# Shaping a minibinder for ADP-ribosyl-(dinitrogen reductase) hydrolase

The target is ADP-ribosyl-(dinitrogen reductase) hydrolase from Xanthomonadaceae.

Target sequence: MVYIHSTARRNGPGIVSKEFKISAKVLEKLREKHGVSREEVHEAFLNRTGPMFSDDREDHRTDPPTMWFCSVTDRNRILKVLYVEREDFFYIKSAYCPTDGSDDLYVKLCAREGVTISLP

Starting binder: NMTPDEKSLKNSFDNLADNLRMVPGATEADIAKLEAAYNKYLEKLKSGEMSAQDTIGELRQAKIAIRRAKRQ

Co-folded model of the target and the binder:
Amino acid sequence: MVYIHSTARRNGPGIVSKEFKISAKVLEKLREKHGVSREEVHEAFLNRTGPMFSDDREDHRTDPPTMWFCSVTDRNRILKVLYVEREDFFYIKSAYCPTDGSDDLYVKLCAREGVTISLP
Amino acid sequence: NMTPDEKSLKNSFDNLADNLRMVPGATEADIAKLEAAYNKYLEKLKSGEMSAQDTIGELRQAKIAIRRAKRQ
Repeated sequence: MVYIHSTARRNGPGIVSKEFKISAKVLEKLREKHGVSREEVHEAFLNRTGPMFSDDREDHRTDPPTMWFCSVTDRNRILKVLYVEREDFFYIKSAYCPTDGSDDLYVKLCAREGVTISLP
Repeated sequence: NMTPDEKSLKNSFDNLADNLRMVPGATEADIAKLEAAYNKYLEKLKSGEMSAQDTIGELRQAKIAIRRAKRQ
């Protein structure tokens, strides 16, 4: 299992309020591979309290960079969300329950920025 | 003047409130409910009754409950 490591890129207070898009192909992958619904991705954005970070493993030529954060659904399910930000929308690349330890990494990255968060 | 933990709770409130304002049908009364929850948990954080992690978690649950009521 590939563990994603990112250097913190702290966003200031409040994410720019942008709608997100998920392609039909990505939605099918989320459902089949990860058991994640569009509504759960929406809830994860609405319930986010911590910052978003860039994925440094793609930094040598990635434009726009892949961004990620951890949040929870309304039913308190932890999700890691990966997306790219464009002028009009957040474009969802993936979302899944972070059994790979990315939730622990997110907490540590937040702590490095002086940010306390709450994940179940 | 705010501790880092109090700042984190405030930032959590700001993010949750901004997102709640985007919910169809959300009213200023809904935002006021969330703000009341924030003030309650801020007092508990200052008194040491709750950890910052617990106050942020409970504040998120308060926002979820408000949104759920709007969808019904």

None of these binders has been made or assayed; all structures and binding effects are computed predictions.

## Candidate 1

Q: In the starting design, the first incumbent, binder Ile64 rests against target Asn47 and Asp74. What does changing Ile64 to His do?

A: It is predicted to diminish binding sharply. Histidine hydrogen-bonds to Asp74 but leaves Asn47, suggesting that a polar bond cannot replace isoleucine's fit.

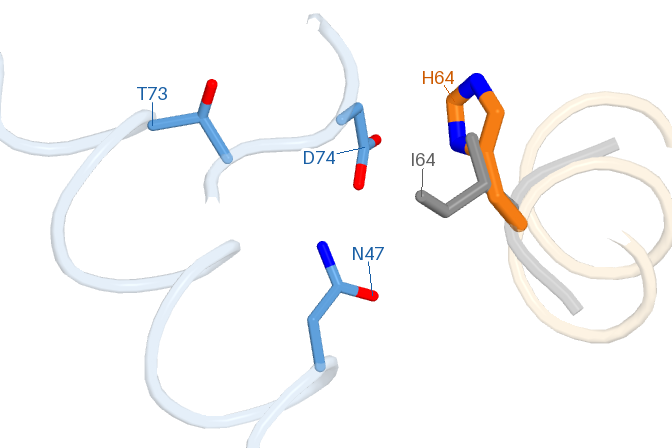
Ile64 to His, with the old side chain gray, the new one orange, and target Asn47 and Asp74 blue. Here and below, any dashes link polar atoms that lie close in one sampled model; the discussion ignores those that don't recur across predictions.

## Candidate 2

Q: Binder Ile56 lies against target Thr49, Thr116 and Ser118. How does Ile56 to Val fare?

A: Predicted binding is essentially unchanged, so the incumbent stays. Valine meets target Thr49 and Ile117, and new hydrogen bonds elsewhere may offset its shorter reach.

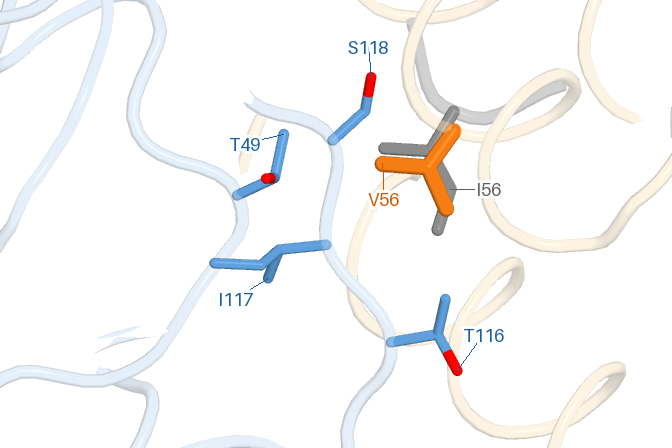
Ile56 to Val beside target Thr49, Thr116, Ile117 and Ser118.

## Candidate 3

Q: Binder Asp5 hydrogen-bonds to target Thr116, Ser12 touches target Thr49, and Arg60 spans target Asn47 and Val72 while bonding to the Ser118 backbone. What follows from Asp5 to Asn, Ser12 to Gln and Arg60 to Thr?

A: Together they are predicted to diminish binding greatly. No reliable bound arrangement emerges, so contacts cannot identify the culprit.

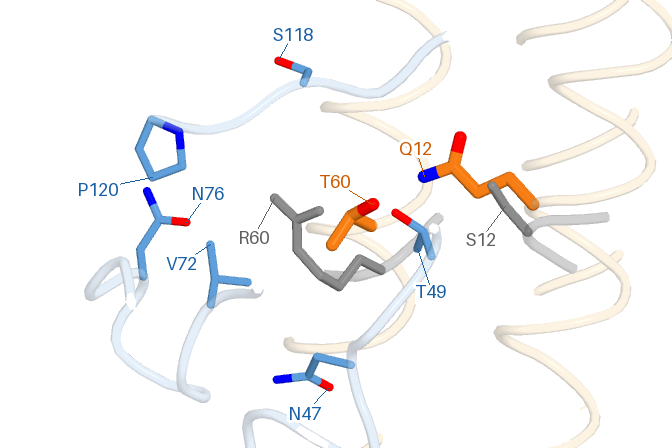
Arg60 to Thr and Ser12 to Gln near target Asn47, Thr49 and Val72.

## Candidate 4

Q: What about Ile64 to Asn, where the binder meets target Asn47 and Asp74?

A: This change is predicted to diminish binding. Asparagine only grazes both residues, so the site probably prefers isoleucine's nonpolar bulk.

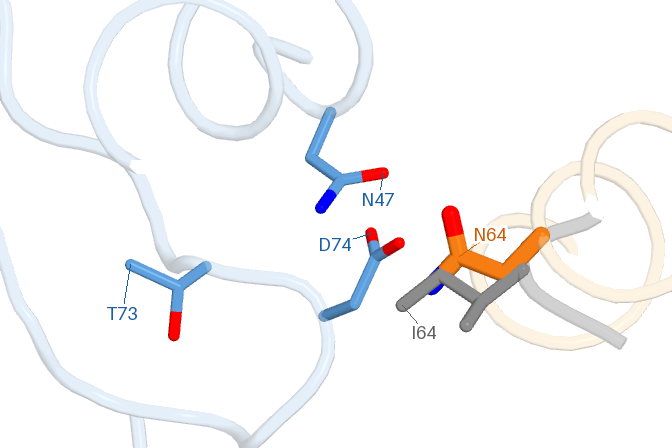
Ile64 to Asn with target Asn47, Thr73 and Asp74.

## Candidate 5

Q: Binder Arg60 contacts target Asn47, Val72 and the Ser118 backbone. What happens with Arg60 to Tyr?

A: Tyrosine is predicted to diminish binding severely, and the binder cannot be placed with confidence. A rigid ring plausibly cannot reproduce arginine's flexible reach to the backbone.

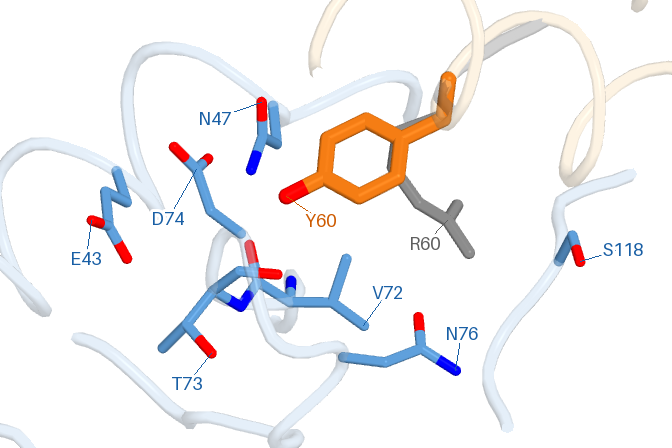
Arg60 to Tyr, overlaid on the incumbent's pose, with target Asn47, Val72 and Ser118.

## Candidate 6

Q: Binder Asn15 hydrogen-bonds to the target's Thr49 backbone, Arg60 contacts target Asn47, Val72 and Ser118, and Ile64 meets target Asn47 and Asp74. How do Asn15 to Arg, Arg60 to Lys and Ile64 to Val perform?

A: The set is predicted to diminish binding. Lysine keeps the Ser118 bond, but both it and valine lose Asn47. Arg15 presses against target Arg48, so charge repulsion may also contribute.

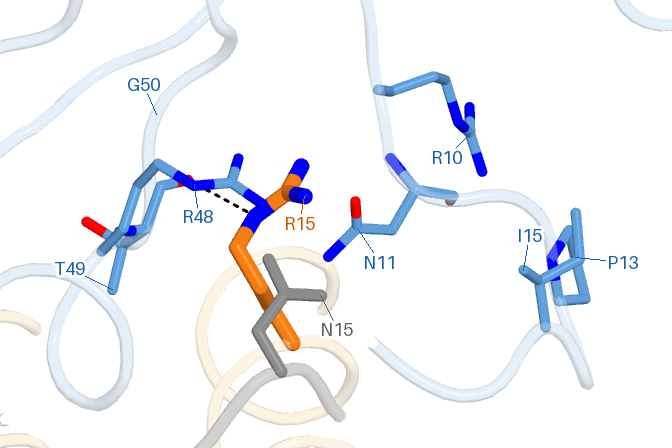
Asn15 to Arg near target Ile15, Arg48 and Thr49.

## Candidate 7

Q: Binder Ile56 touches target Thr49, Thr116 and Ser118, Lys63 hydrogen-bonds to target Asn47 and the Leu46 backbone, and Ile64 meets target Asn47 and Asp74. What comes of Ile56 to Lys, Lys63 to Leu and Ile64 to Phe?

A: They are predicted to diminish binding steeply, leaving no dependable model of the complex. Lost hydrogen bonds or disturbed packing could be responsible.

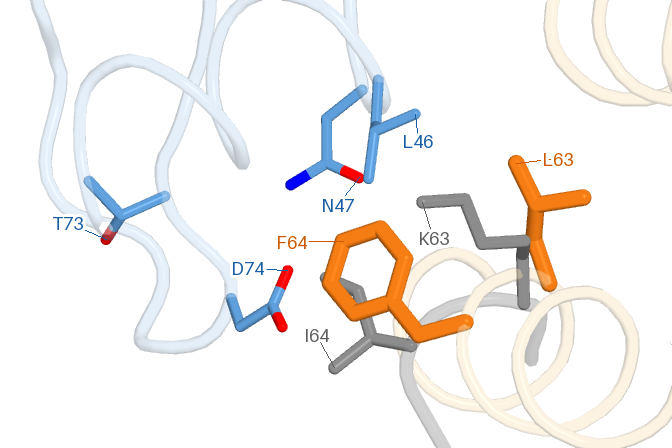
Ile64 to Phe and Lys63 to Leu beside target Leu46, Asn47 and Asp74.

## Candidate 8

Q: Binder Ser12 sits against target Thr49. What is the effect of Ser12 to Tyr?

A: The prediction is diminished binding. Tyrosine still touches Thr49, but binder Asn15 loses its bond there, and binder Leu16 leaves target Asn47 and Thr49. The large ring probably props its neighbors away.

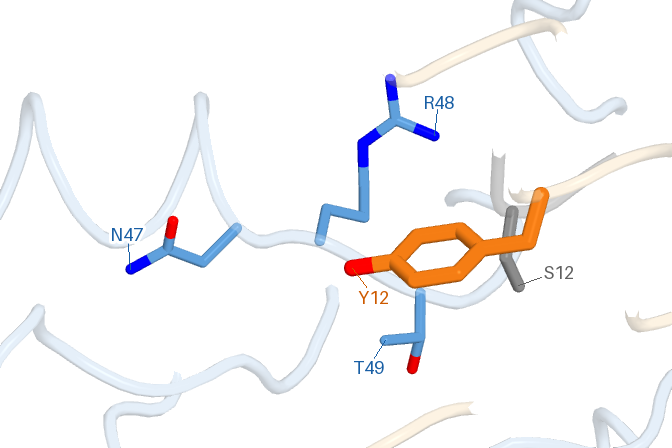
Ser12 to Tyr with target Asn47, Arg48 and Thr49.

## Candidate 9

Q: Binder Ser8 bonds to the target's Thr116 backbone, Ser12 touches target Thr49, and Arg67 lies on target Leu46 while forming salt bridges with Glu39 and Asp74. What do Ser8 to Asp, Ser12 to Val and Arg67 to Val do?

A: They are predicted to diminish binding heavily. The binder's placement becomes uncertain, so losing the salt bridges is only one possible explanation.

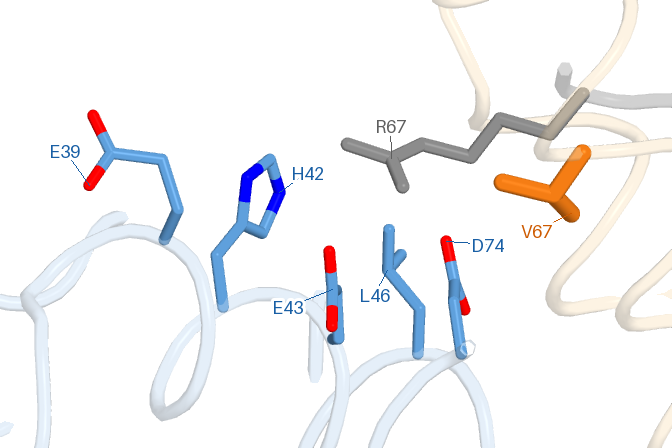
Arg67 to Val near target Glu39, Leu46 and Asp74.

## Candidate 10

Q: Binder Asn11 has no consistent contact with the target. How does Asn11 to Gln fare?

A: It is predicted to boost binding, and this candidate becomes the incumbent. The longer amide brushes target Thr49 and Val115, though such faint contacts hardly explain the gain.

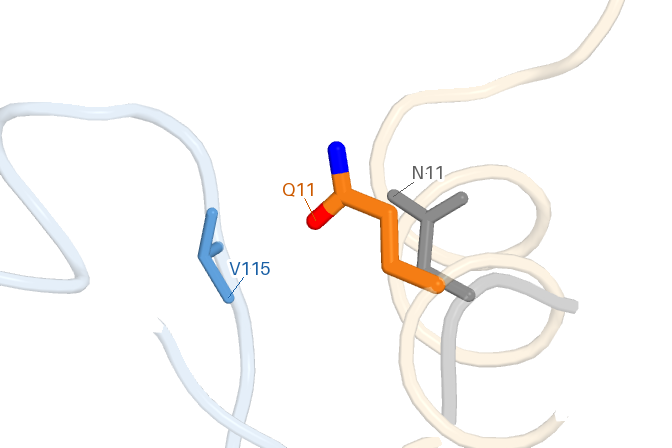
Asn11 to Gln beside target Val115.

## Candidate 11

Q: Binder Asp18 only skims target Asn11. What follows from Asp18 to Ala?

A: Alanine is predicted to boost binding and is carried forward. It lightly touches target Ser17, while binder Lys63 loses its bond to target Leu46. The contacts offer no clear reason, although removing an unpaired charge may make it cheaper to shed water.

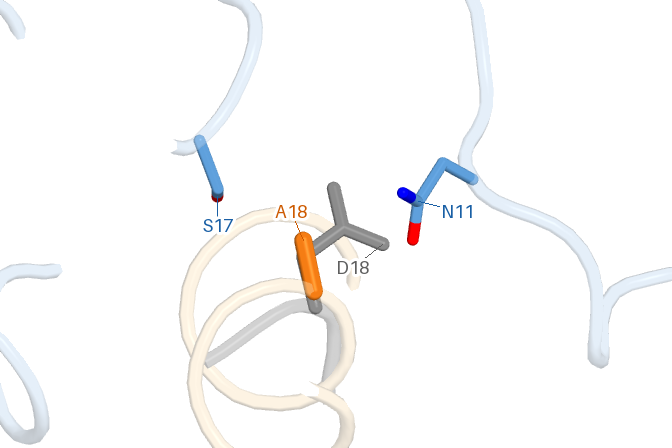
Asp18 to Ala with target Asn11 and Ser17.

## Candidate 12

Q: Binder Asn15 touches target Arg48 and bonds to the Thr49 backbone, Gly57 grazes target Ser118, and Lys63 bonds to target Asn47. What happens with Asn15 to Gln, Gly57 to Ala and Lys63 to Gln?

A: The trio is predicted to boost binding and joins the incumbent. Gln15 lies against target Ile15, Arg48 and Thr49, hydrogen-bonding to Arg48 and the Val16 backbone. Gln63 bonds to the target's Leu46 backbone, while Ala57 still only grazes Ser118. Binder Asn19 gains bonds to the target backbone at Leu46 and Arg48, though binder Arg67 loses target Glu39. The richer hydrogen bonding probably helps, but no single change can be credited.

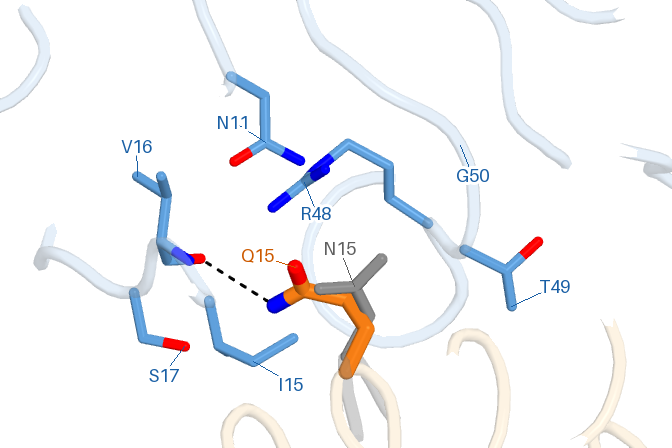
Asn15 to Gln among target Ile15, Val16, Arg48 and Thr49.

## Candidate 13

Q: Binder Gln15 bonds to target Val16 and Arg48, Asn19 bonds to target Ser17 and the backbone of Phe45, Leu46 and Arg48, and Arg71 pairs with target Glu39. What about Gln15 to Asn, Asn19 to Leu and Arg71 to His?

A: These are predicted to diminish binding drastically. Asn15 returns to the target's Thr49 backbone, Leu19 merely rests on Leu46, and His71 finds no lasting partner. Dismantling the amide network is a likely cause.

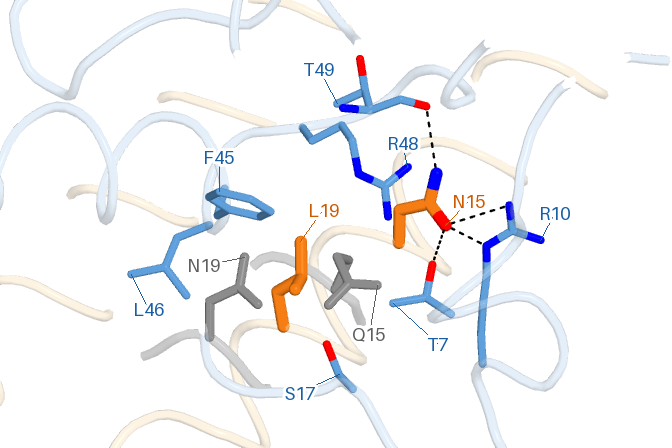
Gln15 to Asn and Asn19 to Leu near target Ser17, Leu46, Arg48 and Thr49.

## Candidate 14

Q: Binder Gln15 bonds to target Val16 and Arg48, Arg60 to target Ser118, and Arg67 to target Asn47 and Asp74. How do Gln15 to Val, Arg60 to Met and Arg67 to Val perform?

A: Binding is predicted to diminish. The replacements preserve much of the packing but none of those polar bonds, suggesting that packing alone falls short.

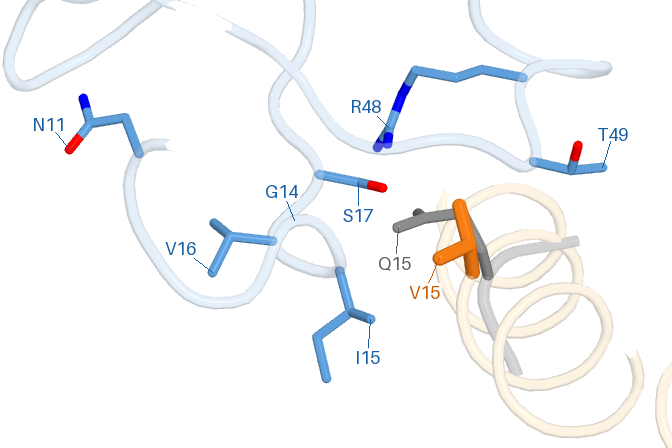
Gln15 to Val beside target Val16, Arg48 and Thr49.

## Candidate 15

Q: Binder Met22 lies across target Ser17, Lys18 and Glu19. What does Met22 to Lys do?

A: Predicted binding holds about level, and the incumbent remains. Lysine bonds to the Ser17 backbone, perhaps balancing the binder's lost packing against target Ile15, Lys18 and Glu19.

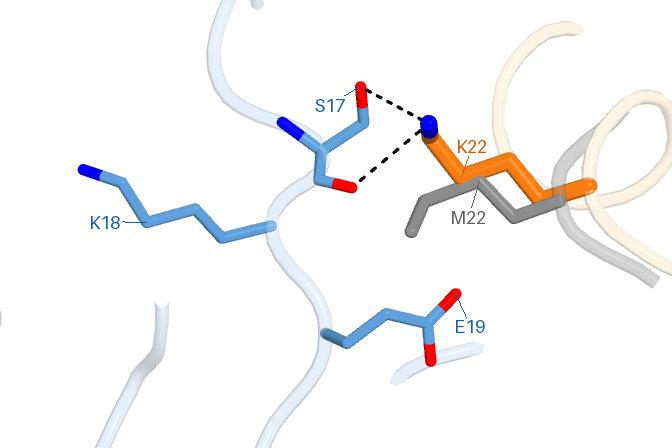
Met22 to Lys with target Ser17, Lys18 and Glu19.

## Candidate 16

Q: Binder Gln11 brushes target Ile15, Thr49 and Val115, Ala57 skims target Ser118, and Arg67 engages target Leu46, Asn47 and Asp74. What comes of Gln11 to Met, Ala57 to Leu and Arg67 to Gln?

A: The combination is predicted to diminish binding greatly. Met11 settles on Val115, Leu57 still only skims Ser118, and Gln67 just hydrogen-bonds to Asp74. Losing arginine's salt bridge may explain part of the drop.

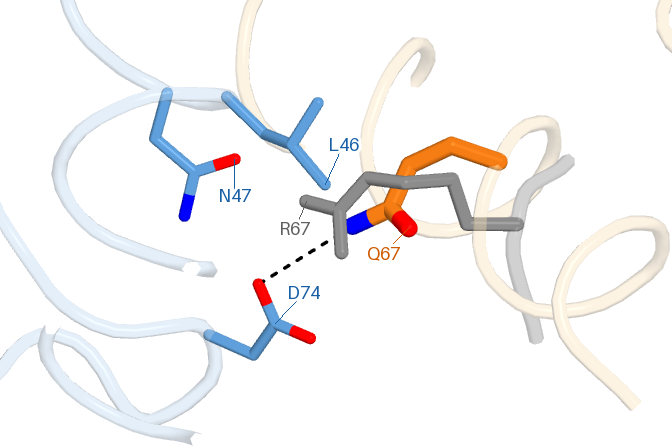
Arg67 to Gln near target Leu46, Asn47 and Asp74.

## Candidate 17

Q: Binder Arg71 forms a salt bridge with target Glu39. How does Arg71 to Met fare?

A: Little difference in binding is predicted, so arginine stays. Methionine makes no persistent contact, but binder Arg68 pairs with target Glu43 and Asp74, possibly compensating.

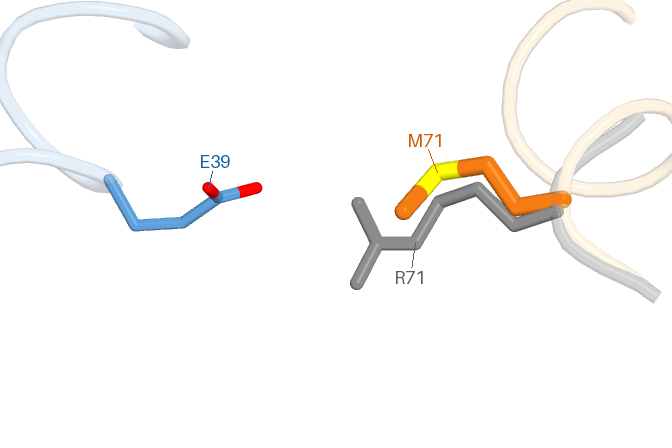
Arg71 to Met with target Glu39.

## Candidate 18

Q: Binder Arg67 rests on target Leu46, bonds to Asn47 and pairs with Asp74. What does Arg67 to Gln do alone?

A: It is predicted to diminish binding. Glutamine retains only a hydrogen bond to Asp74. New salt bridges from binder Arg68 apparently cannot replace the charge and reach of Arg67.

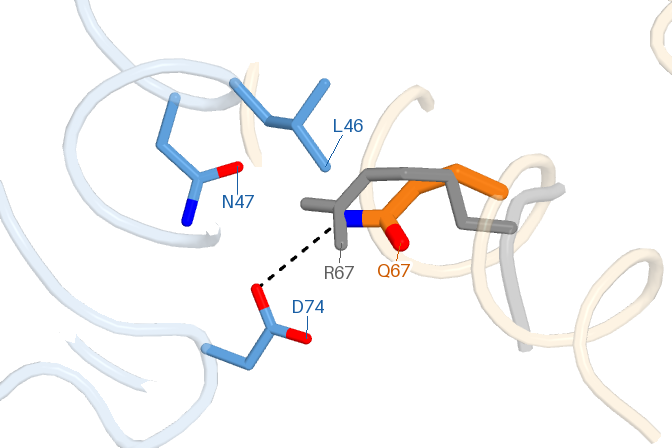
Arg67 to Gln beside target Leu46, Asn47 and Asp74.

## What this target wants

The best design is candidate 12, predicted to bind far better than the start. It carries Asn11 to Gln, Asn15 to Gln, Asp18 to Ala, Gly57 to Ala and Lys63 to Gln.

Final binder: NMTPDEKSLKQSFDQLAANLRMVPGATEADIAKLEAAYNKYLEKLKSGEMSAQDTIAELRQAQIAIRRAKRQ

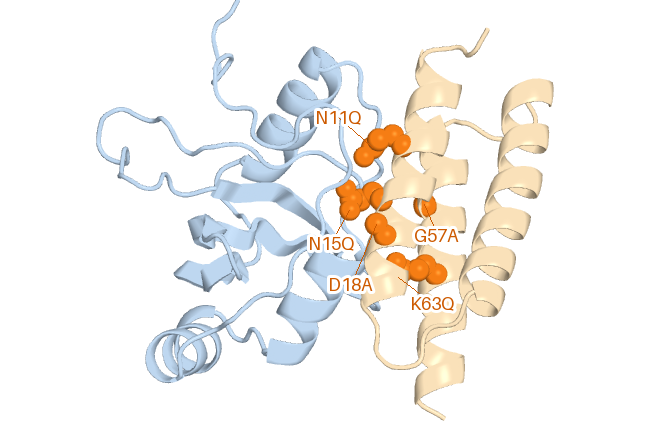
The final complex, with the target pale blue, the binder pale orange and changed side chains as orange spheres.

On the binder's first helix, the predictions favor amides at 15 and 19 that hydrogen-bond to the target backbone around Val16 and Phe45 to Arg48, although neither position is varied alone. They also favor small serine at 12, glutamine at 11 and alanine at 18. The last two each help despite minimal contact.

On the third helix, they favor Arg60 reaching the target's Ser118 backbone, nonpolar Ile64 against target Asn47 and Asp74, and positive Arg67 paired with Asp74. Ala57 and Gln63 are supported only as part of a group. Lysine at 22, valine at 56 and methionine at 71 appear tolerated.

For predicted binding, avoid tyrosine at 12 or 60, polar replacements at 64, a neutral side chain at 67, and combinations that trade hydrogen bonds for packing alone.